# RuvA and a Nanobody: Mutations Trial by Trial

Target, the Holliday junction branch migration complex subunit RuvA: MIYGLKGIVTKQTATTIVLDVRGVYYEVKVPSVPQQQQFSELFLYTYQVIREDEHYLVGFLSLEEKSLFTELLNVSGIGPKTALGIMTATTPERFLQAVTSEELSYLKKLPGVGPKGASQIILDLKGKLQTDTSKGLNPYEQEVTLGLQSLGFKKSEITKVLKKVSNKSLDANELLRLALSELRR

Starting binder, a nanobody numbered straight along its chain: QVQLQESGGGLVQPGGSLRLSCAASGRTGLTLSDSWFRQAPGKEREFVATADVLRDGTFYADSVQGRFTVSRDNAKNTVYLQMNSLKPEDTAVYYCAINALRGFGILAEYWGQGTQVTVSS

Predicted complex (target, then binder):
């Protein structure tokens, strides 16, 4: 998998950039074309889209954008074209806020997202945030629970370790460190 | 959005010490790593040090092992690089980088603008 490309911008359109990477020219689809002078150096985080009838690169200026794109692909009914469209119309910060707050009116106005699509986004992405156990947790414990789930730990392991190490005087970063240390032992 | 600002650079004699600071302007999320990189004129950026939550440790480039220490103050959301026994080859622009988890498992990587460290007699 191509993780990223660093090269010279040789051509760009409204939706694509061509990077010359030491003589190999890569066409990369982007959610927004940066204000970039031709023949300047650019680094893009990349994701390879491989479908039966398509094979292309998508590129992002930040890891946060690439990570959001890949999470959008995990939403039922959202493919790469829709995910790119969403990213042209929002930022990671604004999108996370809208999902957390269940702002359906905002989400359904995003490109390629209708009322059912907006509800599905909330169900699939916000569902990662809500569990019966999280209702009894303080905000730091809730944040660490989500972080550990996204790192691949099982809910039963997370619940067990938080009961063991959590302390009201710990912030989220201290709690994460202690939880990971305990999970490895 | 979140901005990292390095400080504490400057001119120091060989054998001297400096402490670099890197402050984040807002919430970065759950910190996975705090790293330092450096870039000397005409050279590629190179790894210096990292405090890595996933690997549960601190790790250093061979050239700085035993002389540099990376640390974090969570209350101030600030990363430090203590540099002792400085040598002329440590002269570079030093960059802070923070890798974090946000929201639903969104990975984020923040970089500072850099601070100049010059070691010369």
């Amino acid at each position: 998998m191509i993780y990223g490309l660093k090269g010279i911008v040789t051509k760009q359109t409204a939706t694509t950039i061509v990077l010359d990477v030491r003589g190999v020219y890569y066409e990369v689809k982007v959610p927004s074309v940066p204000q970039q002078q031709q023949f300047s150096e650019l680094f893009l985080y990349t994701y390879q889209v491989i479908r039966e009838d398509e094979h292309y690169l998508v590129g992002f200026l930040s890891l946060e954008e690439k990570s959001l794109f890949t999470e959008l692909l995990n939403v039922s009914g959202i493919g790469p074209k829709t995910a790119l469209g969403i990213m042209t119309a929002t930022t990671p910060e604004r999108f996370l806020q809208a999902v957390t707050s269940e702002e359906l009116s905002y989400l359904k106005k995003l490109p390629g997202v209708g009322p059912k699509g907006a509800s599905q986004i909330i169900l699939d992405l916000k569902g990662k945030l809500q569990t019966d156990t999280s209702k009894g947790l303080n905000p730091y414990e809730q944040e660490v629970t989500l972080g550990l789930q996204s790192l691949g730990f099982k809910k039963s392991e997370i619940t067990k370790v938080l009961k063991k190490v959590s302390n009201k005087s710990l912030d989220a970063n201290e709690l994460l460190r202690l939880a990971l240390s305990e999970l490895r032992r | 959005q979140v901005q990292l600002q390095e400080s504490g650079g400057g001119l120091v004699q060989p054998g001297g010490s400096l402490r670099l600071s890197c402050a984040a302007s807002g919430r970065t999320g759950l910190t996975l790593s705090d790293s330092w990189f450096r870039q000397a004129p005409g050279k590629e950026r190179e790894f210096v040090a990292t405090a890595d939550v996933l690997r549960d440790g601190t790790f250093y480039a061979d050239s700085v092992q035993g002389r540099f220490t990376v640390s974090r103050d969570n209350a101030k959301n600030t990363v430090y690089l203590q540099m002792n026994s400085l040598k002329p080859e440590d002269t570079a622009v030093y960059y802070c980088a923070i890798n974090a988890l946000r929201g639903f498992g969104i990975l984020a990587e923040y970089w500072g603008q850099g601070t100049q460290v010059t070691v010369s007699s």

Nobody has measured binding here; the structures and the effects described are all computed by a model.

## Trial 1: V53I

The starting design is the first baseline, and a mutation joins it only when its trial comes out ahead. V53, in the binder's CDR2, packs against the target's L176 and R177, and its backbone hydrogen-bonds to R184. Isoleucine is slightly larger and just as nonpolar. Gain, loss or no change from V53I?

Result: No real change is predicted, so V53 stays. I53 keeps every contact and adds L180, while the binder's D56 now rests on R184. The likely reason is that one extra carbon alters little in a side chain that already fits.

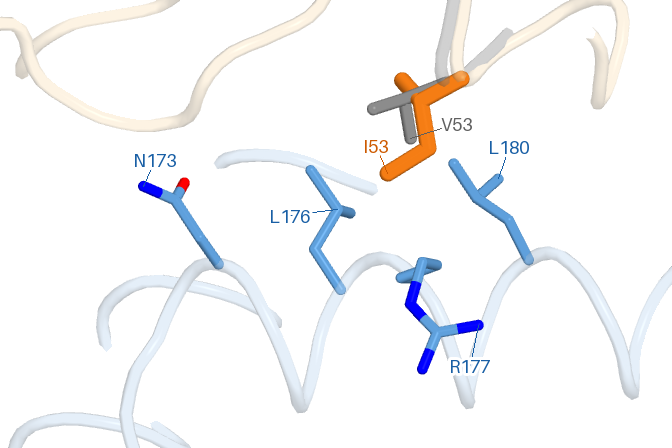
V53I with the old side chain in gray, the new one in orange and target residues N173, L176, R177 and L180 in blue. In every panel, a dashed line is a polar contact in that particular model; the text follows the consensus of the predictions, so the two can differ.

## Trial 2: L54P

L54 is the next CDR2 residue. Its steady link to the target is a hydrogen bond from its backbone to R184. I would be grateful to learn whether the L54P variant is expected to keep, gain or lose binding to the target.

Result: Likely to lose binding; L54 stays in the baseline. P54 packs on the target's L151 and L176, and the binder's R27 picks up contacts with P139 and Y140, but the backbone bond to R184 is gone. Proline restricts the backbone, which may be why that bond does not survive.

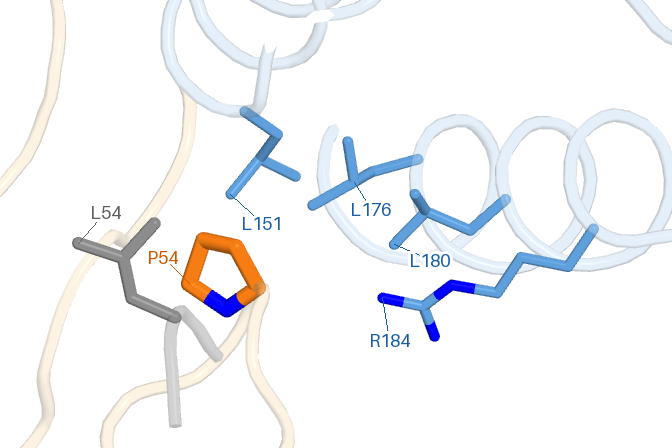
L54P beside target residues L151, L176, L180 and R184.

## Trial 3: T31M and L107R

T31, in CDR1, hydrogen-bonds to the target's N173 through both its backbone and its side chain. L107, in CDR3, packs on L63, and its backbone bonds to E64 and S67. After T31M and L107R together, how well does this binder bind?

Result: Probably less well than before, so neither mutation is kept. M31 holds its backbone bond and packs on N173. R107 loses all three of its contacts and merely comes near L151. A charged side chain probably suits nonpolar L63 poorly, though the pair was only tested together.

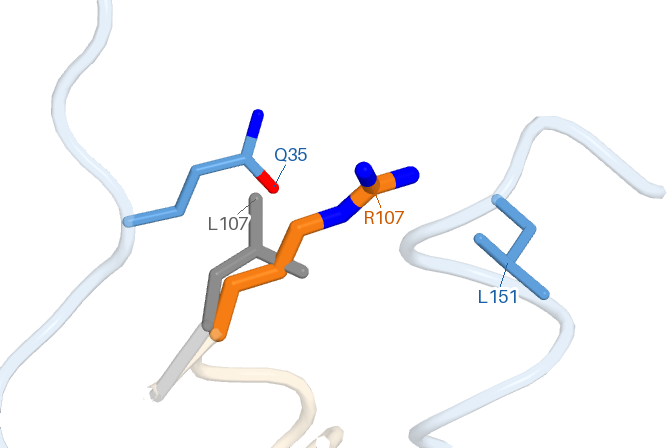
L107R near target residues Q35 and L151, with the old binder laid onto the new pose.

## Trial 4: L30G

L30, in CDR1, packs on four target residues: E143, V144, A172 and L176. Glycine has no side chain at all. Where does the L30G variant land relative to the baseline?

Result: Far below it, according to the prediction, and L30 stays. The model no longer settles on a trustworthy placement for the binder, so there are no new contacts to read. The likely reason is that glycine leaves nothing to cover the nonpolar surface of V144, A172 and L176.

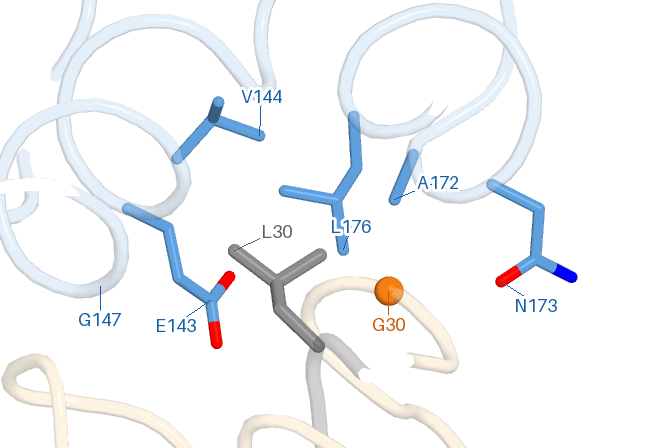
L30G with target residues E143, V144, G147, A172, N173 and L176.

## Trial 5: V53E

This trial returns to V53, which touches L176 and R177 and bonds to R184 through its backbone. Glutamate brings a negative charge close to two positive target residues. True or false: compared with the baseline, V53E changes binding to the target very little.

Result: False; binding is predicted to deteriorate, and V53 stays. E53 does form a salt bridge with R177 and keeps the backbone bond, and D56 forms another with R184. However, E53 no longer packs on L176, and T31 loses its side-chain bond to N173. Perhaps a charge beside nonpolar L176 costs more than the new salt bridges return.

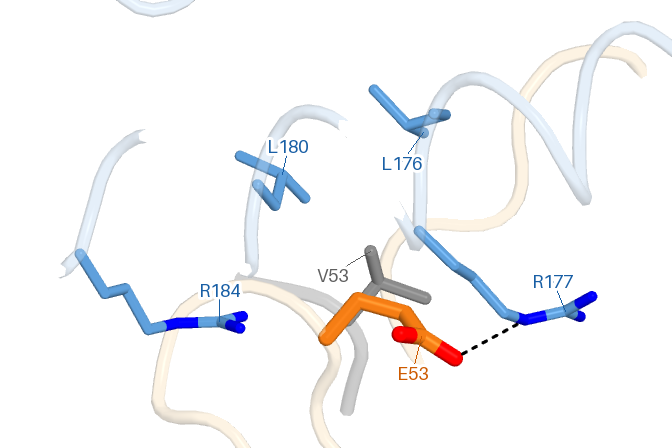
V53E with target residues L176, R177, L180 and R184.

## Trial 6: L54I, I106S and L107K

L54 bonds to R184 through its backbone. I106, in CDR3, packs on E64, S67, L68, E71 and L96, and its neighbor L107 packs on L63 with backbone bonds to E64 and S67. Gain, loss or no change from L54I, I106S and L107K?

Result: A loss is predicted, and the baseline is unchanged. The binder shifts on the target. I54 keeps its backbone bond, but S106 and K107 hold no steady contact, and F104 loses V99 and L125. The likely reason is that a small polar residue and a charged one replace two nonpolar side chains on a largely nonpolar patch. The trial cannot divide the blame.

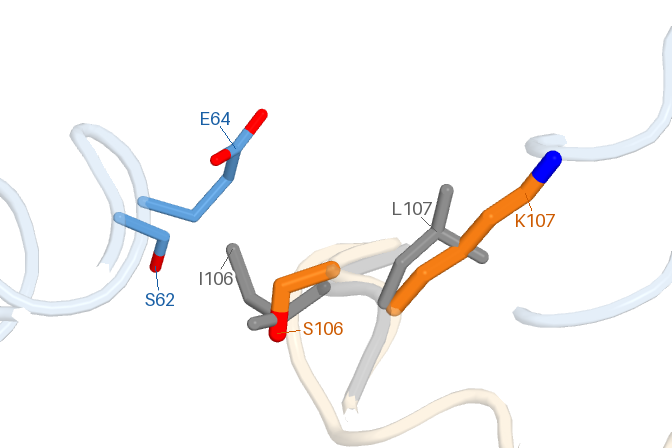
I106S and L107K near target residues S62 and E64, with the old binder laid onto the new pose.

## Trial 7: N99E, L107M and A108F

All three positions are in CDR3. N99 only just reaches the target's L63, L107 has the contacts already described, and A108 packs on E64. I would be grateful to learn whether the N99E, L107M and A108F variant is expected to keep, gain or lose binding to the target.

Result: Likely to gain binding; all three mutations enter the baseline. E99 now packs on L63, M107 keeps every contact of L107, and F108 spreads over E64, P92 and E93. In exchange, R102 gives up its salt bridge with E64 and T31 its side-chain bond to N173. The large aromatic ring at 108 may well help by covering more surface, but no trial isolates it.

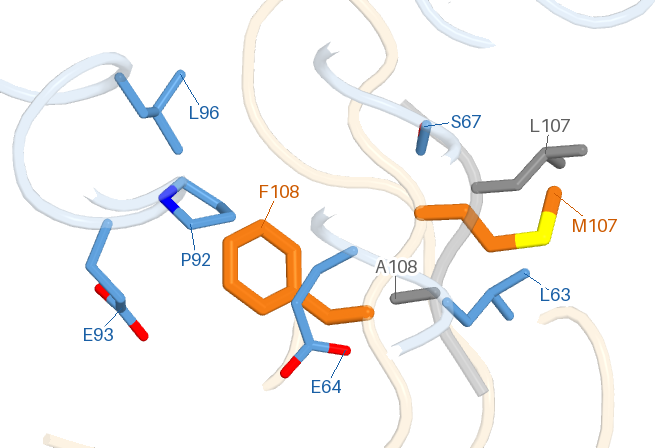
L107M and A108F with target residues L63, E64, S67, P92, E93 and L96.

## Trial 8: L32Y

L32, in CDR1, packs on the target's L151. Tyrosine is larger and carries a polar hydroxyl group. After L32Y, how well does this binder bind?

Result: Probably much less well than before, so L32 stays. This is surprising, because Y32 packs on G147, L151 and L176 and hydrogen-bonds to S150 and to the backbone of G147. Elsewhere, L101 loses L151 and I106 loses S67. The contacts do not explain so large a drop; the bulkier side chain may disturb its neighbors.

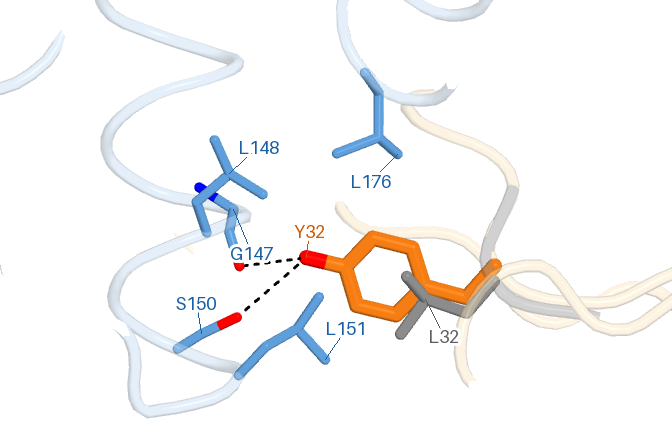
L32Y with target residues G147, L148, S150, L151 and L176.

## Trial 9: T31V and V53I

In the current baseline, T31 bonds to N173 through its backbone alone, and V53 packs on R177. Where does the variant with T31V and V53I land relative to the baseline?

Result: Above it, by prediction, and both mutations are carried forward. V31 keeps the backbone bond and packs on N173. I53 reaches L176, R177 and L180, with its backbone bonded to R184. Both new side chains are nonpolar, which probably suits this surface. V53I alone made little difference to the starting design, but that does not prove that T31V deserves the credit here.

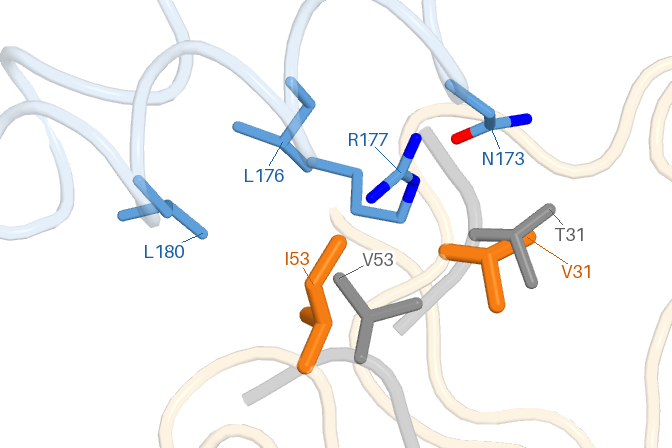
T31V and V53I with target residues N173, L176, R177 and L180.

## Trial 10: L32Q and L54F

L32 packs on L151. L54 now packs on L151 and L180 as well as bonding to R184 through its backbone. True or false: compared with the baseline, L32Q and L54F change binding to the target very little.

Result: False; binding is predicted to deteriorate sharply, and both leucines stay. No reliable placement emerges, so new contacts cannot be described. Glutamine's polarity is probably a poor match for L151, but phenylalanine's share in the loss is unknown.

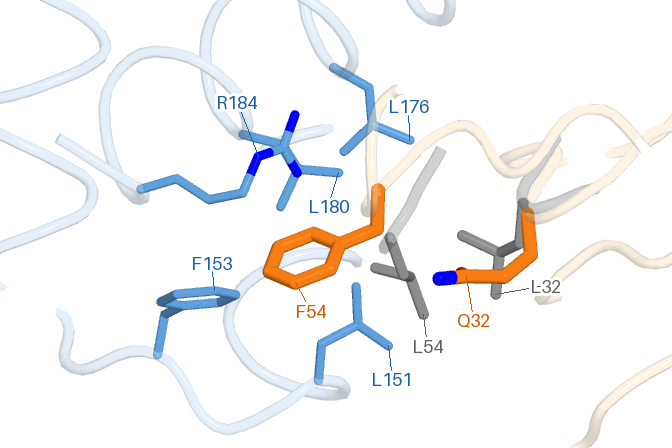
L32Q and L54F near target residues L151, F153, L176, L180 and R184, with the variant laid onto the earlier design's pose.

## Trial 11: L30M and L101N

L30 packs on E143, V144, A172 and L176, while L101, in CDR3, packs on G147 and L151. Gain, loss or no change from L30M and L101N?

Result: A large loss is predicted, and the baseline stands. Again the model finds no dependable pose. Asparagine is polar and probably sits badly against L151. Methionine is nonpolar like leucine, so its part is harder to judge.

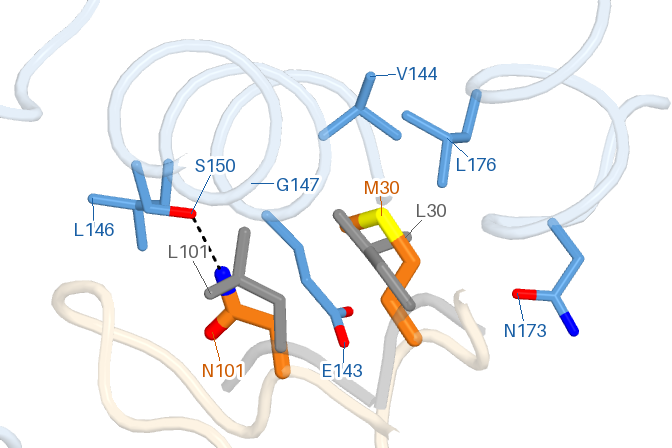
L30M and L101N with target residues E143, V144, L146, G147, S150, N173 and L176.

## Trial 12: L32Y and E99D

L32 packs on L151, and E99 packs on L63. Aspartate keeps the charge of glutamate on a shorter side chain. I would be grateful to learn whether the L32Y and E99D variant is expected to keep, gain or lose binding to the target.

Result: Likely to lose binding, and heavily; neither mutation is kept. The binder's placement is too uncertain to read. L32Y alone was already predicted to be very damaging, so it may account for the result, and E99D cannot be judged.

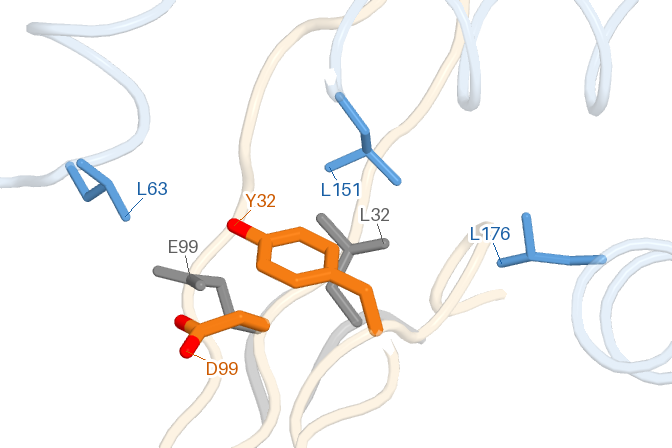
L32Y and E99D with target residues L63, L151 and L176.

## Trial 13: V31H, I53Y and M107T

V31 bonds to N173 through its backbone and packs on it. I53 packs on L176, R177 and L180 and bonds to R184 through its backbone. M107 packs on L63, with backbone bonds to E64 and S67. After V31H, I53Y and M107T, how well does this binder bind?

Result: Probably less well than before, so the baseline is unchanged. H31 and T107 keep the contacts of the residues they replace. Y53 keeps R177 and the backbone bond but loses L176 and L180. Tyrosine's polar, bulky ring may fit those two leucines less well, although the mutations were not separated.

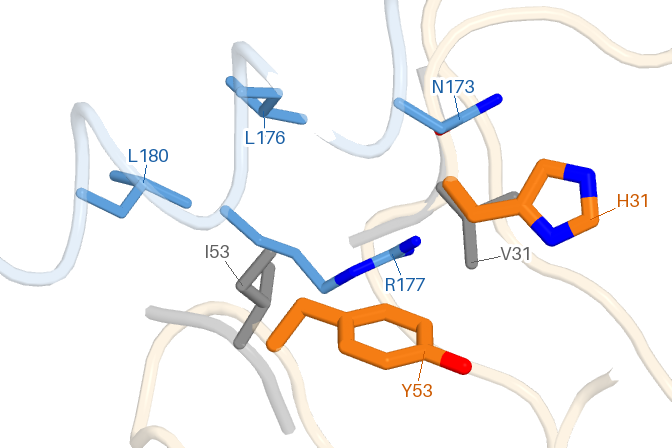
V31H and I53Y with target residues N173, L176, R177 and L180.

## Trial 14: S33I

S33, in CDR1, has no steady contact with the target. Where does the S33I variant land relative to the baseline?

Result: Above it, by prediction, and I33 joins the baseline. The new side chain does not touch the target steadily either, so the contacts offer no explanation. An effect within the binder itself is possible, since isoleucine is larger and nonpolar.

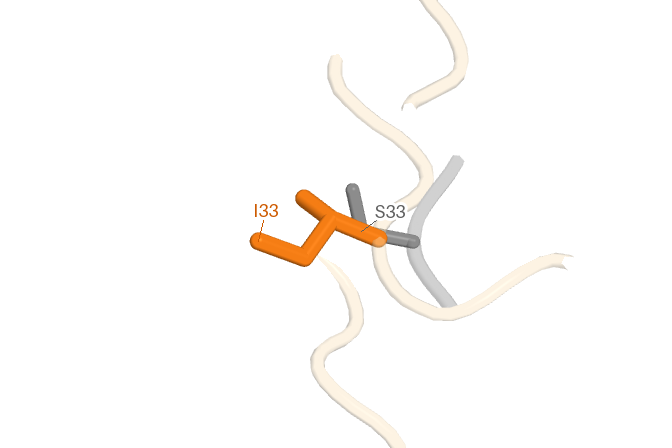
S33I, with no target residue close enough to be drawn.

## Trial 15: L30Y and L54D

L30 packs on E143, V144, A172 and L176, and L54 packs on L151 and L180. True or false: compared with the baseline, L30Y and L54D change binding to the target very little.

Result: False; binding is predicted to deteriorate sharply, and both leucines remain. No credible pose is found. Aspartate would set a charge against the nonpolar L151 and L180, a likely problem, but the effect of tyrosine at 30 cannot be separated from it.

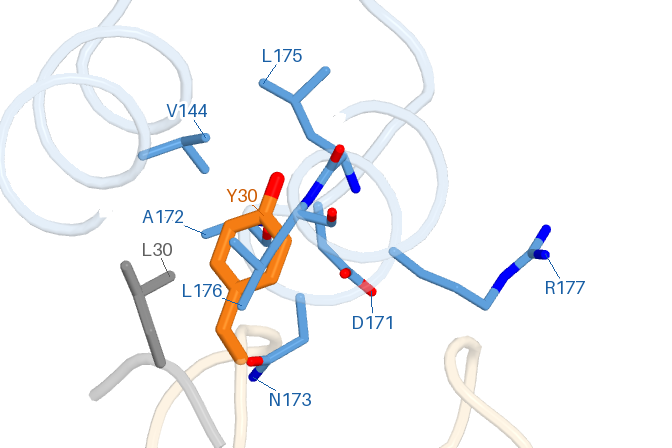
L30Y near target residues V144, D171, A172, N173, L175, L176 and R177, with the variant laid onto the earlier design's pose.

## Trial 16: F104N and E109L

F104, in CDR3, packs on E71, F95, L96, V99 and L125. E109 hydrogen-bonds to Y45, packs on L63 and bonds to E64 through its backbone. Gain, loss or no change from F104N and E109L?

Result: A large loss is predicted, and neither mutation is kept. The binder shifts, and N104 and L109 have no steady contact. F108 moves to P34 and L61, while R102 loses its salt bridge with E93. A small polar asparagine probably cannot replace an aromatic ring among so many nonpolar residues, though E109L may contribute.

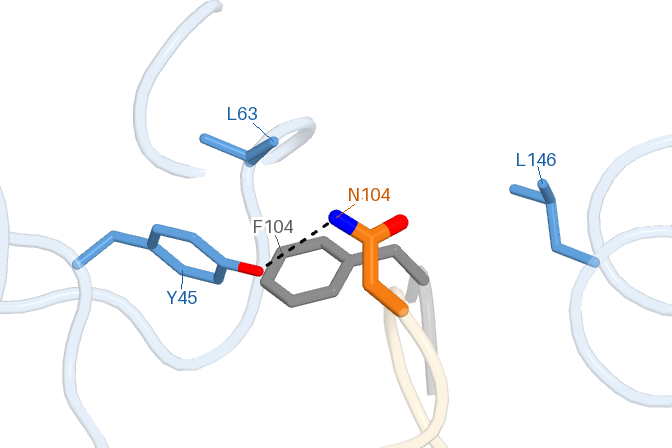
F104N near target residues Y45, L63 and L146, with the old binder laid onto the new pose.

## The final design

The best design carries T31V, S33I, V53I, N99E, L107M and A108F, and is predicted to bind far better than the start.

Final binder: QVQLQESGGGLVQPGGSLRLSCAASGRTGLVLIDSWFRQAPGKEREFVATADILRDGTFYADSVQGRFTVSRDNAKNTVYLQMNSLKPEDTAVYYCAIEALRGFGIMFEYWGQGTQVTVSS

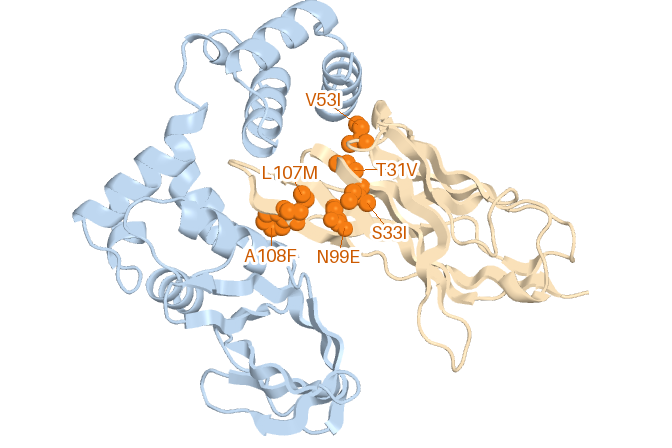
The whole final complex, with the target in pale blue, the binder in pale orange and the side chains that differ from the start as orange spheres.

## What this target wants from a binder

The predictions favor a mostly nonpolar binding surface. In CDR1, leucine is favored at 30, against V144, A172 and L176, and at 32, against L151. Glycine at 30 and tyrosine at 32 are each predicted to be very harmful on their own. Position 31 accepts valine, with its backbone bonded to N173.

In CDR2, valine or isoleucine suits 53, near L176, R177 and L180; glutamate there is disfavored despite its salt bridge. Leucine is the safest choice at 54, where proline alone is predicted to hurt.

In CDR3, the predictions favor nonpolar residues at 101, 104, 106 and 107, and the one polar or charged set tried at each, or every such set at 107, came out behind. Those changes always had partners, so the lesson is tentative. Phenylalanine at 108 belongs to a favorable set.

Charge has its place at the edges: R102 pairs with E93, and D56 with R184. What to avoid is polarity or charge facing the target's leucines, and the assumption that more contacts mean tighter binding, since L32Y gained several and was still predicted to do far worse.